The target is a KANL3/Tex30 alpha/beta hydrolase-like domain-containing protein.

Target sequence: MSHYALSDYISLPPDALSEEIHLDSNGCYLVQGMGPLAVQGEAKIGRLLFAHGAGAGHQSAFMRQFVTSLAGQGIQVLCVDFPYMQQMQETGKRRPPPPIAQTLAQFAEWYALLDSLFDGSLWVGGKSMGGRVATLLASQQPCPGVVVAGYPFHPTKAPEKLRLEHWPAVTCPMLVIQGERDPFGTQEEVASYTLPANAQLAWLKDGDHDFKPRRSSGLTQTFLIDEATQVTASFVRVHSQGLKEEGNALA

Starting minibinder: MEYSDEEFNKAKQEIVEKYGPDEDDIYIDDDYFEDLGPNPNDIYILFPFETDDGWKQVLFRFRR

Predicted complex (target, then binder):
């Protein structure tokens, strides 16, 4: 996937998405009133709405690699940028993310729009901050499942400040893919946590917050990303058949 | 509430020079954009990073 300027994206109103996207096509869109939407892959086994982390949008090296690998597994990925990230892309200036409640509200608007096109089959997820936003969404309304790439369990400065209060309210299947050395929550730290039964941790050997292993490990970031998306595909297969066959009773 | 790529990269380079991590191992903590300082126009960014002695972090203030 080439890195594109937002001026090259197809501008369209939200009500044109189903016709313009065709849902099985790769495409980069500016959805009026919402922001950038990049679609990659065909929905062979599932669909995933995926949010970026705090410092970089959907075109970051991690996001491109992870999304391309997921698409190769048969998951159509719909990546969105929050308004602050769109502003960074458009102006060339960096901005901090707004308070989490605001990003949650923005993500909920994307979910409401896109889920209406797929009749309750759209999974939610994200990288780091975006993954936390997705878990918050799923704690407040029904979702078919959640996938997180690098959950920020705590600030690195305050390990006692756990971001788990809402997890018991997430009743759908939840996959958290985590590097063993992730400073926002290492394997050793997380082993001491009490987590809900529907949450599955998948640990990437020697991986950090971006799934990068140390050079001495003999592993590569590409290898860990491919492992992450293989685990994601397996998780989606196991849980999507039941939800899809039960129809649109989710509310 | 903006800062430049140059300011961002300069902050990361200062961390590399003083503490020695690889530039790719320097992160941003999303919780530390909020309420870190008395001036609402300044931008505060916490950069966690790994050293041989374990995890460290540095707070950068970008004055506006």
């Amino acid at each position: 996937m080439s890195h594109y300027a937002l001026s090259d994206y197809i501008s369209l109103p939200p009500d044109a998405l189903s016709e313009e996207i065709h849902l099985d096509s790769n495409g980069c869109y500016l959805v009026q009133g919402m922001g950038p939407l990049a679609v990659q892959g065909e929905a062979k086994i599932g669909r995933l709405l995926f949010a970026h982390g705090a410092g970089a949008g959907h075109q970051s090296a991690f996001m491109r690699q992870f999304v391309t690998s997921l698409a190769g597994q048969g998951i159509q990925v719909l990546c969105v940028d929050f308004p602050y990230m769109q502003q960074m892309q458009e102006t060339g200036k960096r901005r901090p993310p707004p308070p989490i409640a605001q990003t949650l509200a923005q993500f909920a608007e994307w979910y409401a729009l896109l889920d209406s096109l797929f009749d309750g089959s759209l999974w939610v997820g994200g990288k780091s901050m975006g993954g936390r936003v997705a878990t918050l969404l799923a704690s407040q309304q029904p979702c078919p499942g959640v996938v997180v790439a690098g959950y920020p369990f705590h600030p690195t400065k305050a390990p006692e400040k756990l971001r788990l209060e809402h997890w018991p309210a997430v009743t759908c299947p939840m996959l958290v893919i985590q590097g063993e050395r992730d400073p926002f929550g290492t394997q050793e730290e997380v082993a001491s946590y009490t987590l809900p039964a529907n949450a599955q941790l998948a640990w990437l050997k020697d991986g950090d917050h971006d799934f990068k292993p140390r050079r001495s490990s003999g592993l590569t970031q590409t290898f860990l990303i491919d492992e992450a998306t293989q685990v994601t595909a397996s998780f989606v297969r196991v849980h999507s058949q039941g939800l899809k066959e039960e129809g649109n009773a989710l509310a | 509430m903006e800062y430049s790529d140059e300011e961002f990269n300069k902050a990361k380079q200062e961390i590399v020079e003083k503490y020695g991590p690889d530039e790719d191992d320097i992160y941003i903590d999303d919780d530390y954009f909020e309420d870190l300082g008395p001036n609402p126009n300044d931008i505060y960014i916490l950069f966690p990073f790994e050293t041989d002695d374990g995890w460290k972090q540095v707070l950068f203030r970008f004055r506006r």

Every structure and every verdict on binding here comes from computation, not from measurement at the bench.

The first variant, Y27R/I28Q/Y32D/E34I, gave a predicted loss against the starting design. The binder's Y27 had hydrogen-bonded to the target's D208 and rested against H209 and D210, whereas I28 only grazed the target and Y32 and E34 had no lasting partners. The variant could not be placed on the target with confidence. Losing the tyrosine's contacts may have mattered, but four simultaneous substitutions left the cause open.

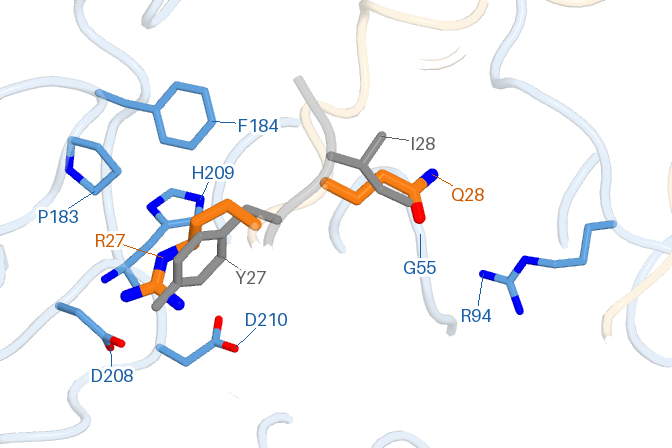
Y27R and I28Q overlaid on the earlier pose near the target's F184, D208, H209 and D210, with old side chains gray, new ones orange and target residues blue. Only one of the repeated predictions is pictured each time, with dashes for its possible hydrogen bonds; some don't hold up in repeat predictions, and the text doesn't count them.

Y3K, also made from the starting design, was predicted to diminish binding. The binder's Y3 had lain against the target's R94 and R95, with a backbone-to-backbone hydrogen bond to R94. With lysine, no reliable pose emerged. An aromatic ring offers a broad surface for arginine to lean on, and lysine probably took that away while bringing a positive charge up to two others.

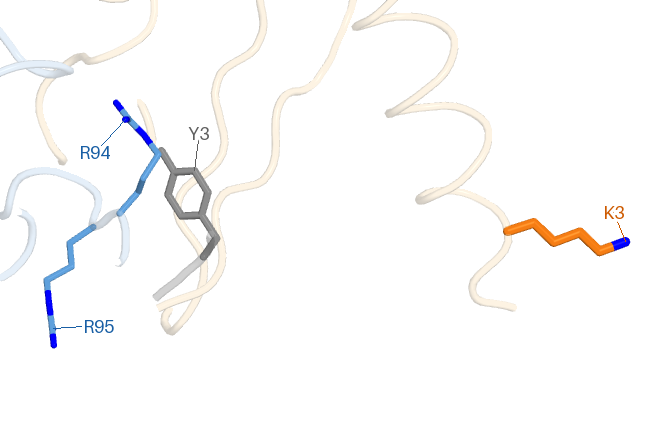
Y3K overlaid on the earlier pose, beside the target's R94 and R95.

With M1Y/D29I/F33L/W55I, the modelled interaction got weaker. The binder's D29 had been well connected, touching the target's P155 and F184, hydrogen-bonding to the backbone of T156 and forming a salt bridge with R163. Isoleucine can make neither polar contact. The variant also shrank the binder's F33 and W55, aromatics that had rested on target prolines, while M1 had been peripheral. The pose became uncertain, and no single substitution could be blamed.

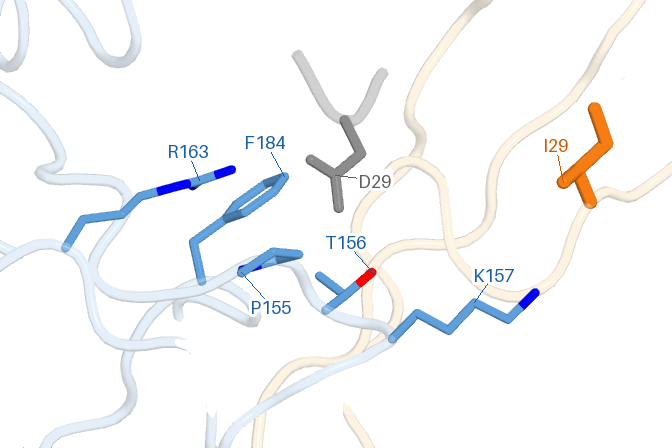
D29I overlaid on the earlier pose, among the target's P155, T156, R163 and F184.

D24E was predicted to be tolerated, with no real gain or loss. The binder's D24 had used its backbone to hydrogen-bond to the target's K212, so a longer side chain of the same charge might be expected to matter little. The variant's pose was too uncertain to confirm that, and the starting design stayed in place.

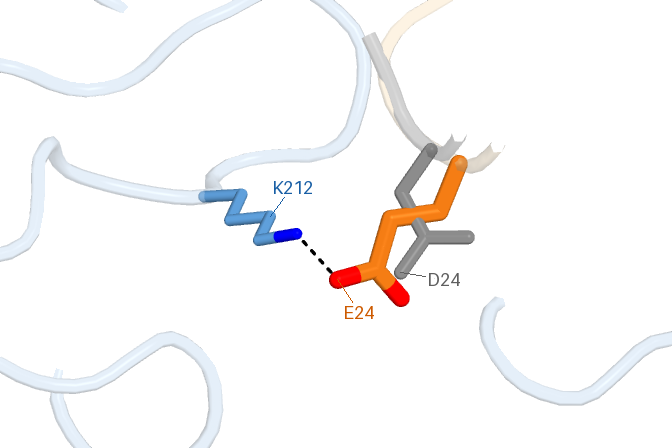
D24E next to the target's K212.

Y27L produced a predicted gain and became the best design so far. Leucine gave up the tyrosine's hydrogen bond to the target's D208 and its contact with D210, kept H209 and picked up P183. A compact nonpolar side chain seemed to suit these proline and histidine rings better. Elsewhere, the binder's D22 gained a salt bridge with the target's R215 and its D30 met A54, while its D29 let go of P155 and R163, so the benefit may have been spread across the loop.

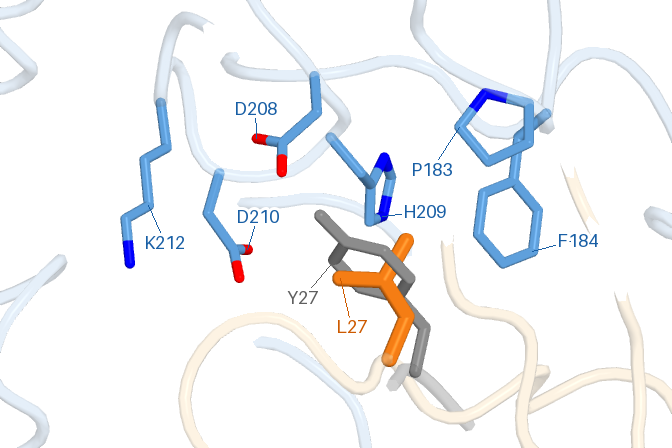
Y27L with the target's P183, D208, H209 and D210.

On that new background, D22S was predicted to be severely damaging. It removed the charge behind the binder's newly formed salt bridge to the target's R215, and the model no longer found a convincing pose. Serine is short and neutral, so the result suggested that this part of the binder needed an acid within reach of that arginine.

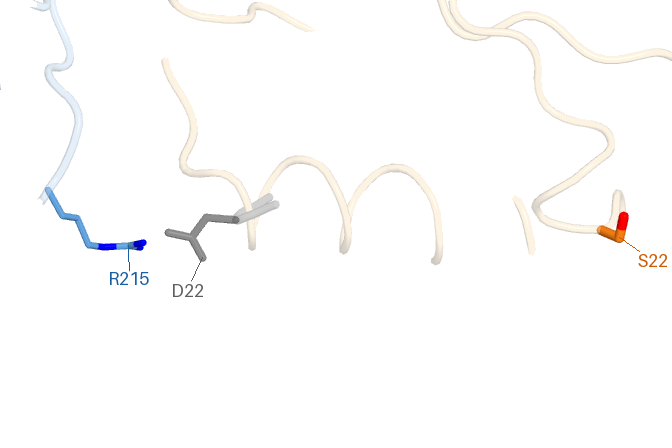
D22S overlaid on the earlier pose, near the target's R215.

E2D/F8E/D35W/Q57L brought a large predicted loss. The binder's E2 had lain along the target's K93 and R95, pairing with the latter's charge, and its F8 had covered R94. Its Q57 had hydrogen-bonded to the backbone of T156, while D35 barely reached the target. The variant thus shortened an acid, removed a ring and replaced a polar amide all at once. With no dependable pose, their effects could not be separated.

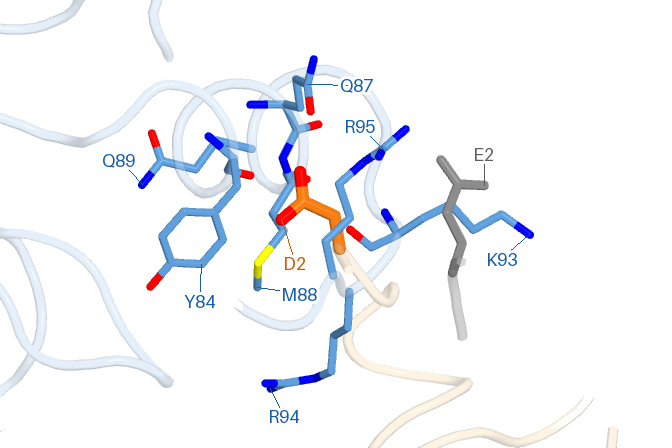
E2D overlaid on the earlier pose, by the target's K93, R94 and R95.

L59D left predicted binding about where it was. The binder's L59 had made no steady contact, and aspartate added a salt bridge to the target's K157. The binder's D24 also gained a backbone hydrogen bond to K212, and its Y32 met P155. These additions brought no net benefit, perhaps because an exposed charge pair must compete with water. The substitution was not kept.

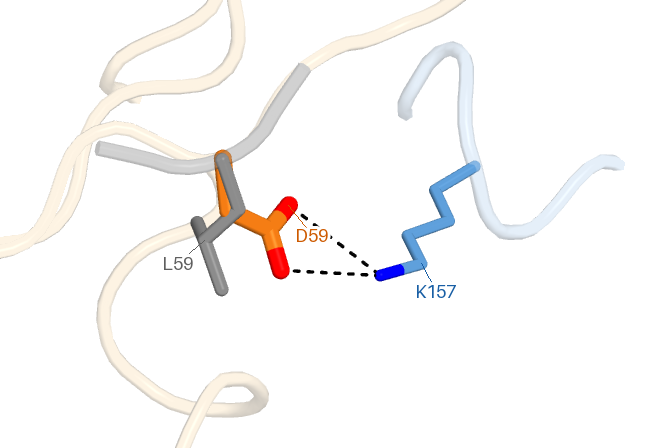
L59D beside the target's K157.

Y3E was predicted to diminish binding sharply. In the best design so far, the binder's Y3 still lay against the target's R94 and shared a backbone hydrogen bond with it. Glutamate might look like a natural partner for arginine, yet it left the pose unresolved. Since both a positive and a negative replacement had lost ground, the tyrosine's ring probably mattered more than charge here, perhaps by holding the backbone in position.

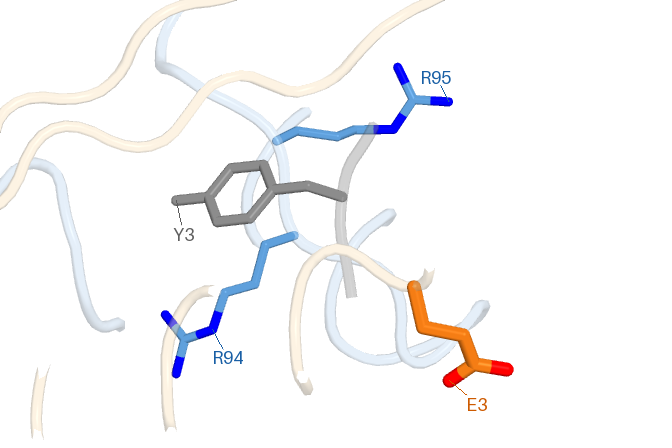
Y3E overlaid on the earlier pose, beside the target's R94 and R95.

The modelled interaction got much weaker with Y3W/F8V/I28A/E34H. The binder's I28 and E34 had only brushed the target, but Y3 and F8 had both leaned on the target's R94. Enlarging one ring and removing the other may have spoiled the fit around that arginine. There was no trustworthy pose to check, and tryptophan was not tested on its own.

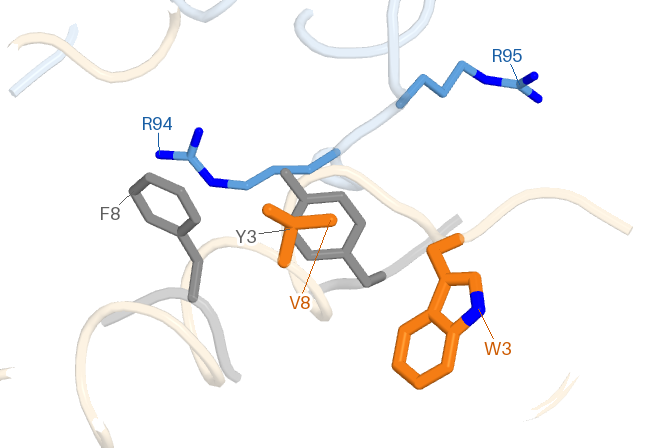
Y3W and F8V overlaid on the earlier pose, around the target's R94 and R95.

D5L/F8H/D31N/E50D was predicted to be tolerated, and was not carried forward. The binder lost its salt bridges from D5 to the target's R94 and from D31 to R163, and N31 found no steady partner. However, H8 kept a ring against R94 and added a hydrogen bond to it, and the shorter D50 still paired with the target's R181. Either the lost bridges contributed little or the other changes made up for them.

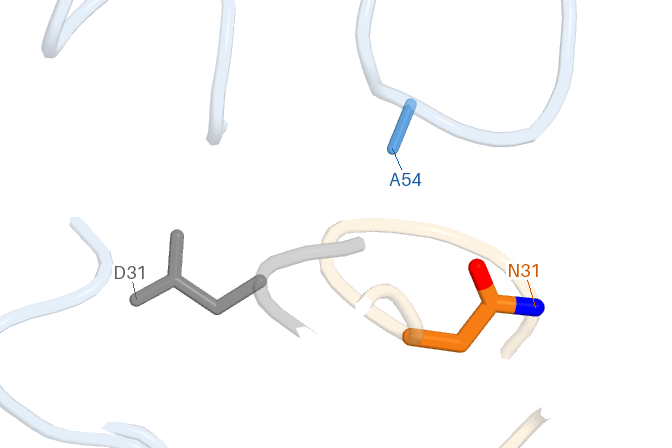
D31N near the target's A54, with the old binder overlaid on the new pose.

For D29R, the predicted loss was large. The binder's D29 had hydrogen-bonded to both the backbone and the side chain of the target's T156, while nestling against F184. Arginine is much longer and donates hydrogen bonds where aspartate accepts them, and it would also bring positive charge near the target's K157. No pose could be assigned with confidence. Together with the earlier variant containing D29I, this pointed to a preference for a small hydrogen-bond acceptor.

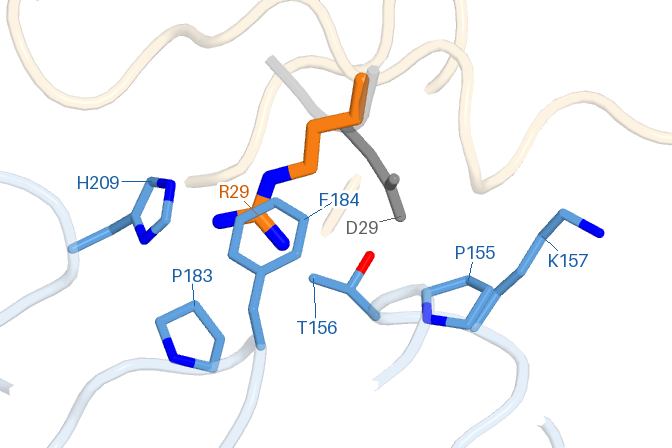
D29R overlaid on the earlier pose, near the target's T156, K157 and F184.

D24E/I28V/D35F/Q57N was predicted to boost binding greatly, and it became the best design so far. Where the binder's D24 had hardly reached the target's K212, E24 made a backbone hydrogen bond to it and took over the salt bridge to R215 from D22. The binder's N57 stayed against the target's T156 and K157, now hydrogen-bonding to the threonine's side chain instead of its backbone. V28 still only grazed the target and F35 had no steady contact, while the binder's unchanged E34 gained a salt bridge with R163.

Glutamate's extra reach was one plausible contributor, but D24E alone had made no difference in the starting design. The credit therefore belonged to the combination.

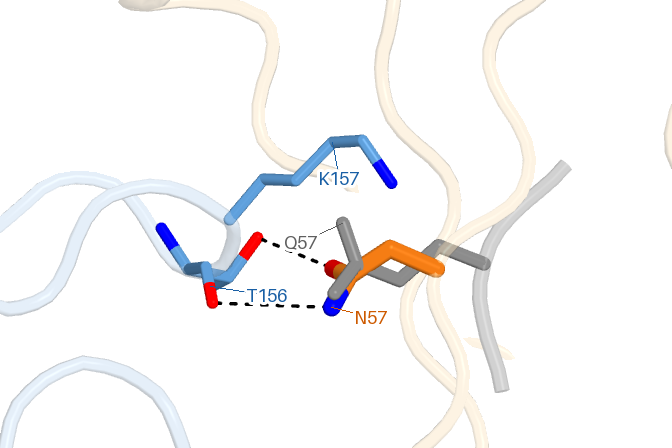
Q57N against the target's T156 and K157.

Y3K/D25N/E34Y/E50Q was predicted to be highly damaging. It neutralized the binder's D25, which had paired with the target's K212, its E34, which had paired with R132 and R163, and its E50, which had paired with R181. It also repeated Y3K, already a predicted loss by itself. The model could not settle on a pose. Making the binder so much more positive probably suited this basic surface poorly, although the share of each substitution remained unknown.

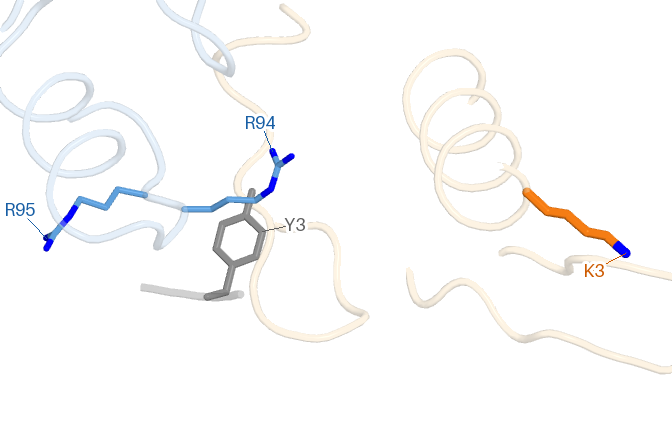
Y3K overlaid on the earlier pose, with the target's R94 and R95.

F62L made the modelled interaction far weaker. Neither phenylalanine nor leucine at this position in the binder's second strand had a steady target contact, so direct contacts did not explain the result. The pose shifted, however. The binder's D22 and D25 gained salt bridges to the target's R215, but its D29 lost F184 and the backbone of T156, and its E34 lost R163. F62 may have supported the binder's own fold and so helped position those residues.

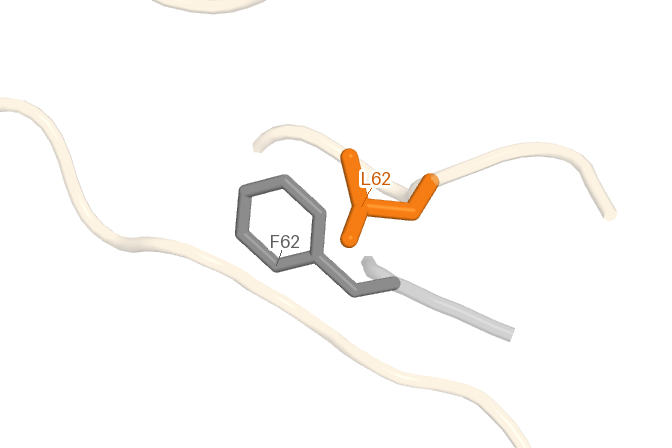
F62L, with no target residue close enough to be drawn.

D30F was predicted to be advantageous and took over as the best design so far. The binder's D30 had merely rested on the target's A54. Phenylalanine kept that contact and extended to P96 and P97, nonpolar rings that likely suited an aromatic side chain better than a charged one. The binder's Y3 also gained contacts with the target's R95 and P96, and its D22 recovered the salt bridge to R215.

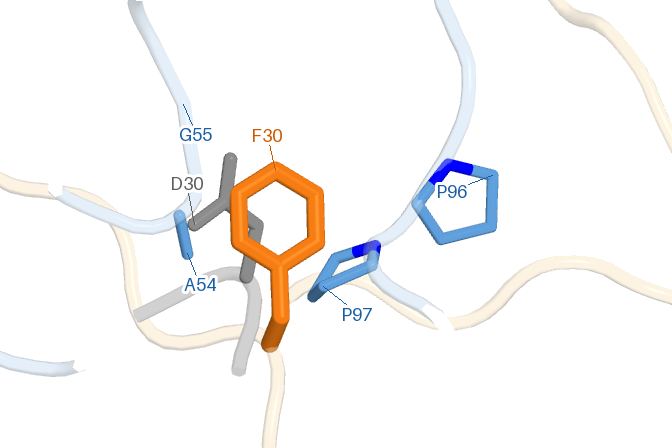
D30F with the target's A54, G55, P96 and P97.

M1L made no appreciable difference to predicted binding and was not kept. Methionine and leucine alike only skimmed the target's R94, R95 and P96, consistent with a chain end that contributed little to the interface.

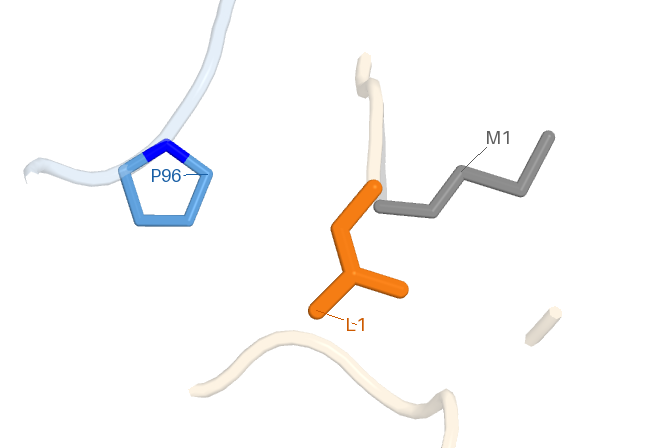
M1L near the target's P96.

The best design overall was therefore the one carrying D24E/Y27L/I28V/D30F/D35F/Q57N. It showed a large predicted gain over the start, and its interface was modelled with confidence.

Final sequence: MEYSDEEFNKAKQEIVEKYGPDEEDILVDFDYFEFLGPNPNDIYILFPFETDDGWKNVLFRFRR

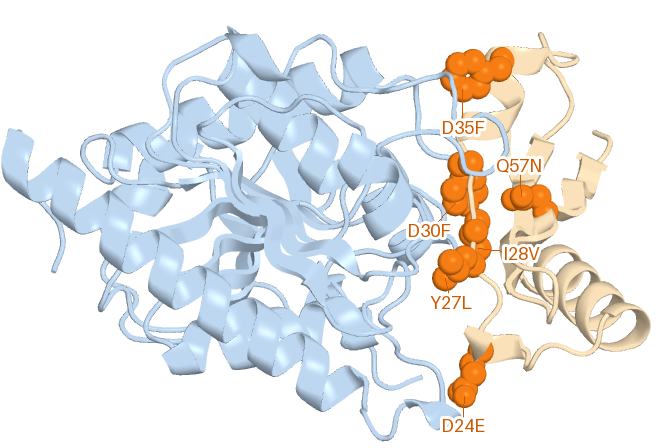
The final complex, with the target pale blue, the binder pale orange and side chains that differ from the start shown as orange spheres.

For this target, the predictions favor a binder that meets a basic, loop-rich surface with acids while covering its prolines with nonpolar side chains. The best-supported choices are tyrosine at binder position 3 against the target's R94 to P96, leucine at 27 against P183 and H209, phenylalanine at 30 against A54, P96 and P97, and aspartate at 29 to hydrogen-bond with T156. They also favor acids at binder positions 22, 24 and 25, facing the target's K212 and R215, though only position 22 had its charge removed in isolation.

With less direct evidence, the models support a ring at binder position 8 against the target's R94, a small amide at 57 by T156, and acids at 2 and 50 for R95 and R181. The binder's W55 also stayed against the target's P183. The changes to avoid are a charged residue at binder position 3, arginine at 29, loss of the acid at 22, and trimming F62 to leucine even though it makes no steady target contact. An extra salt bridge, like the one from binder position 59, need not improve predicted binding.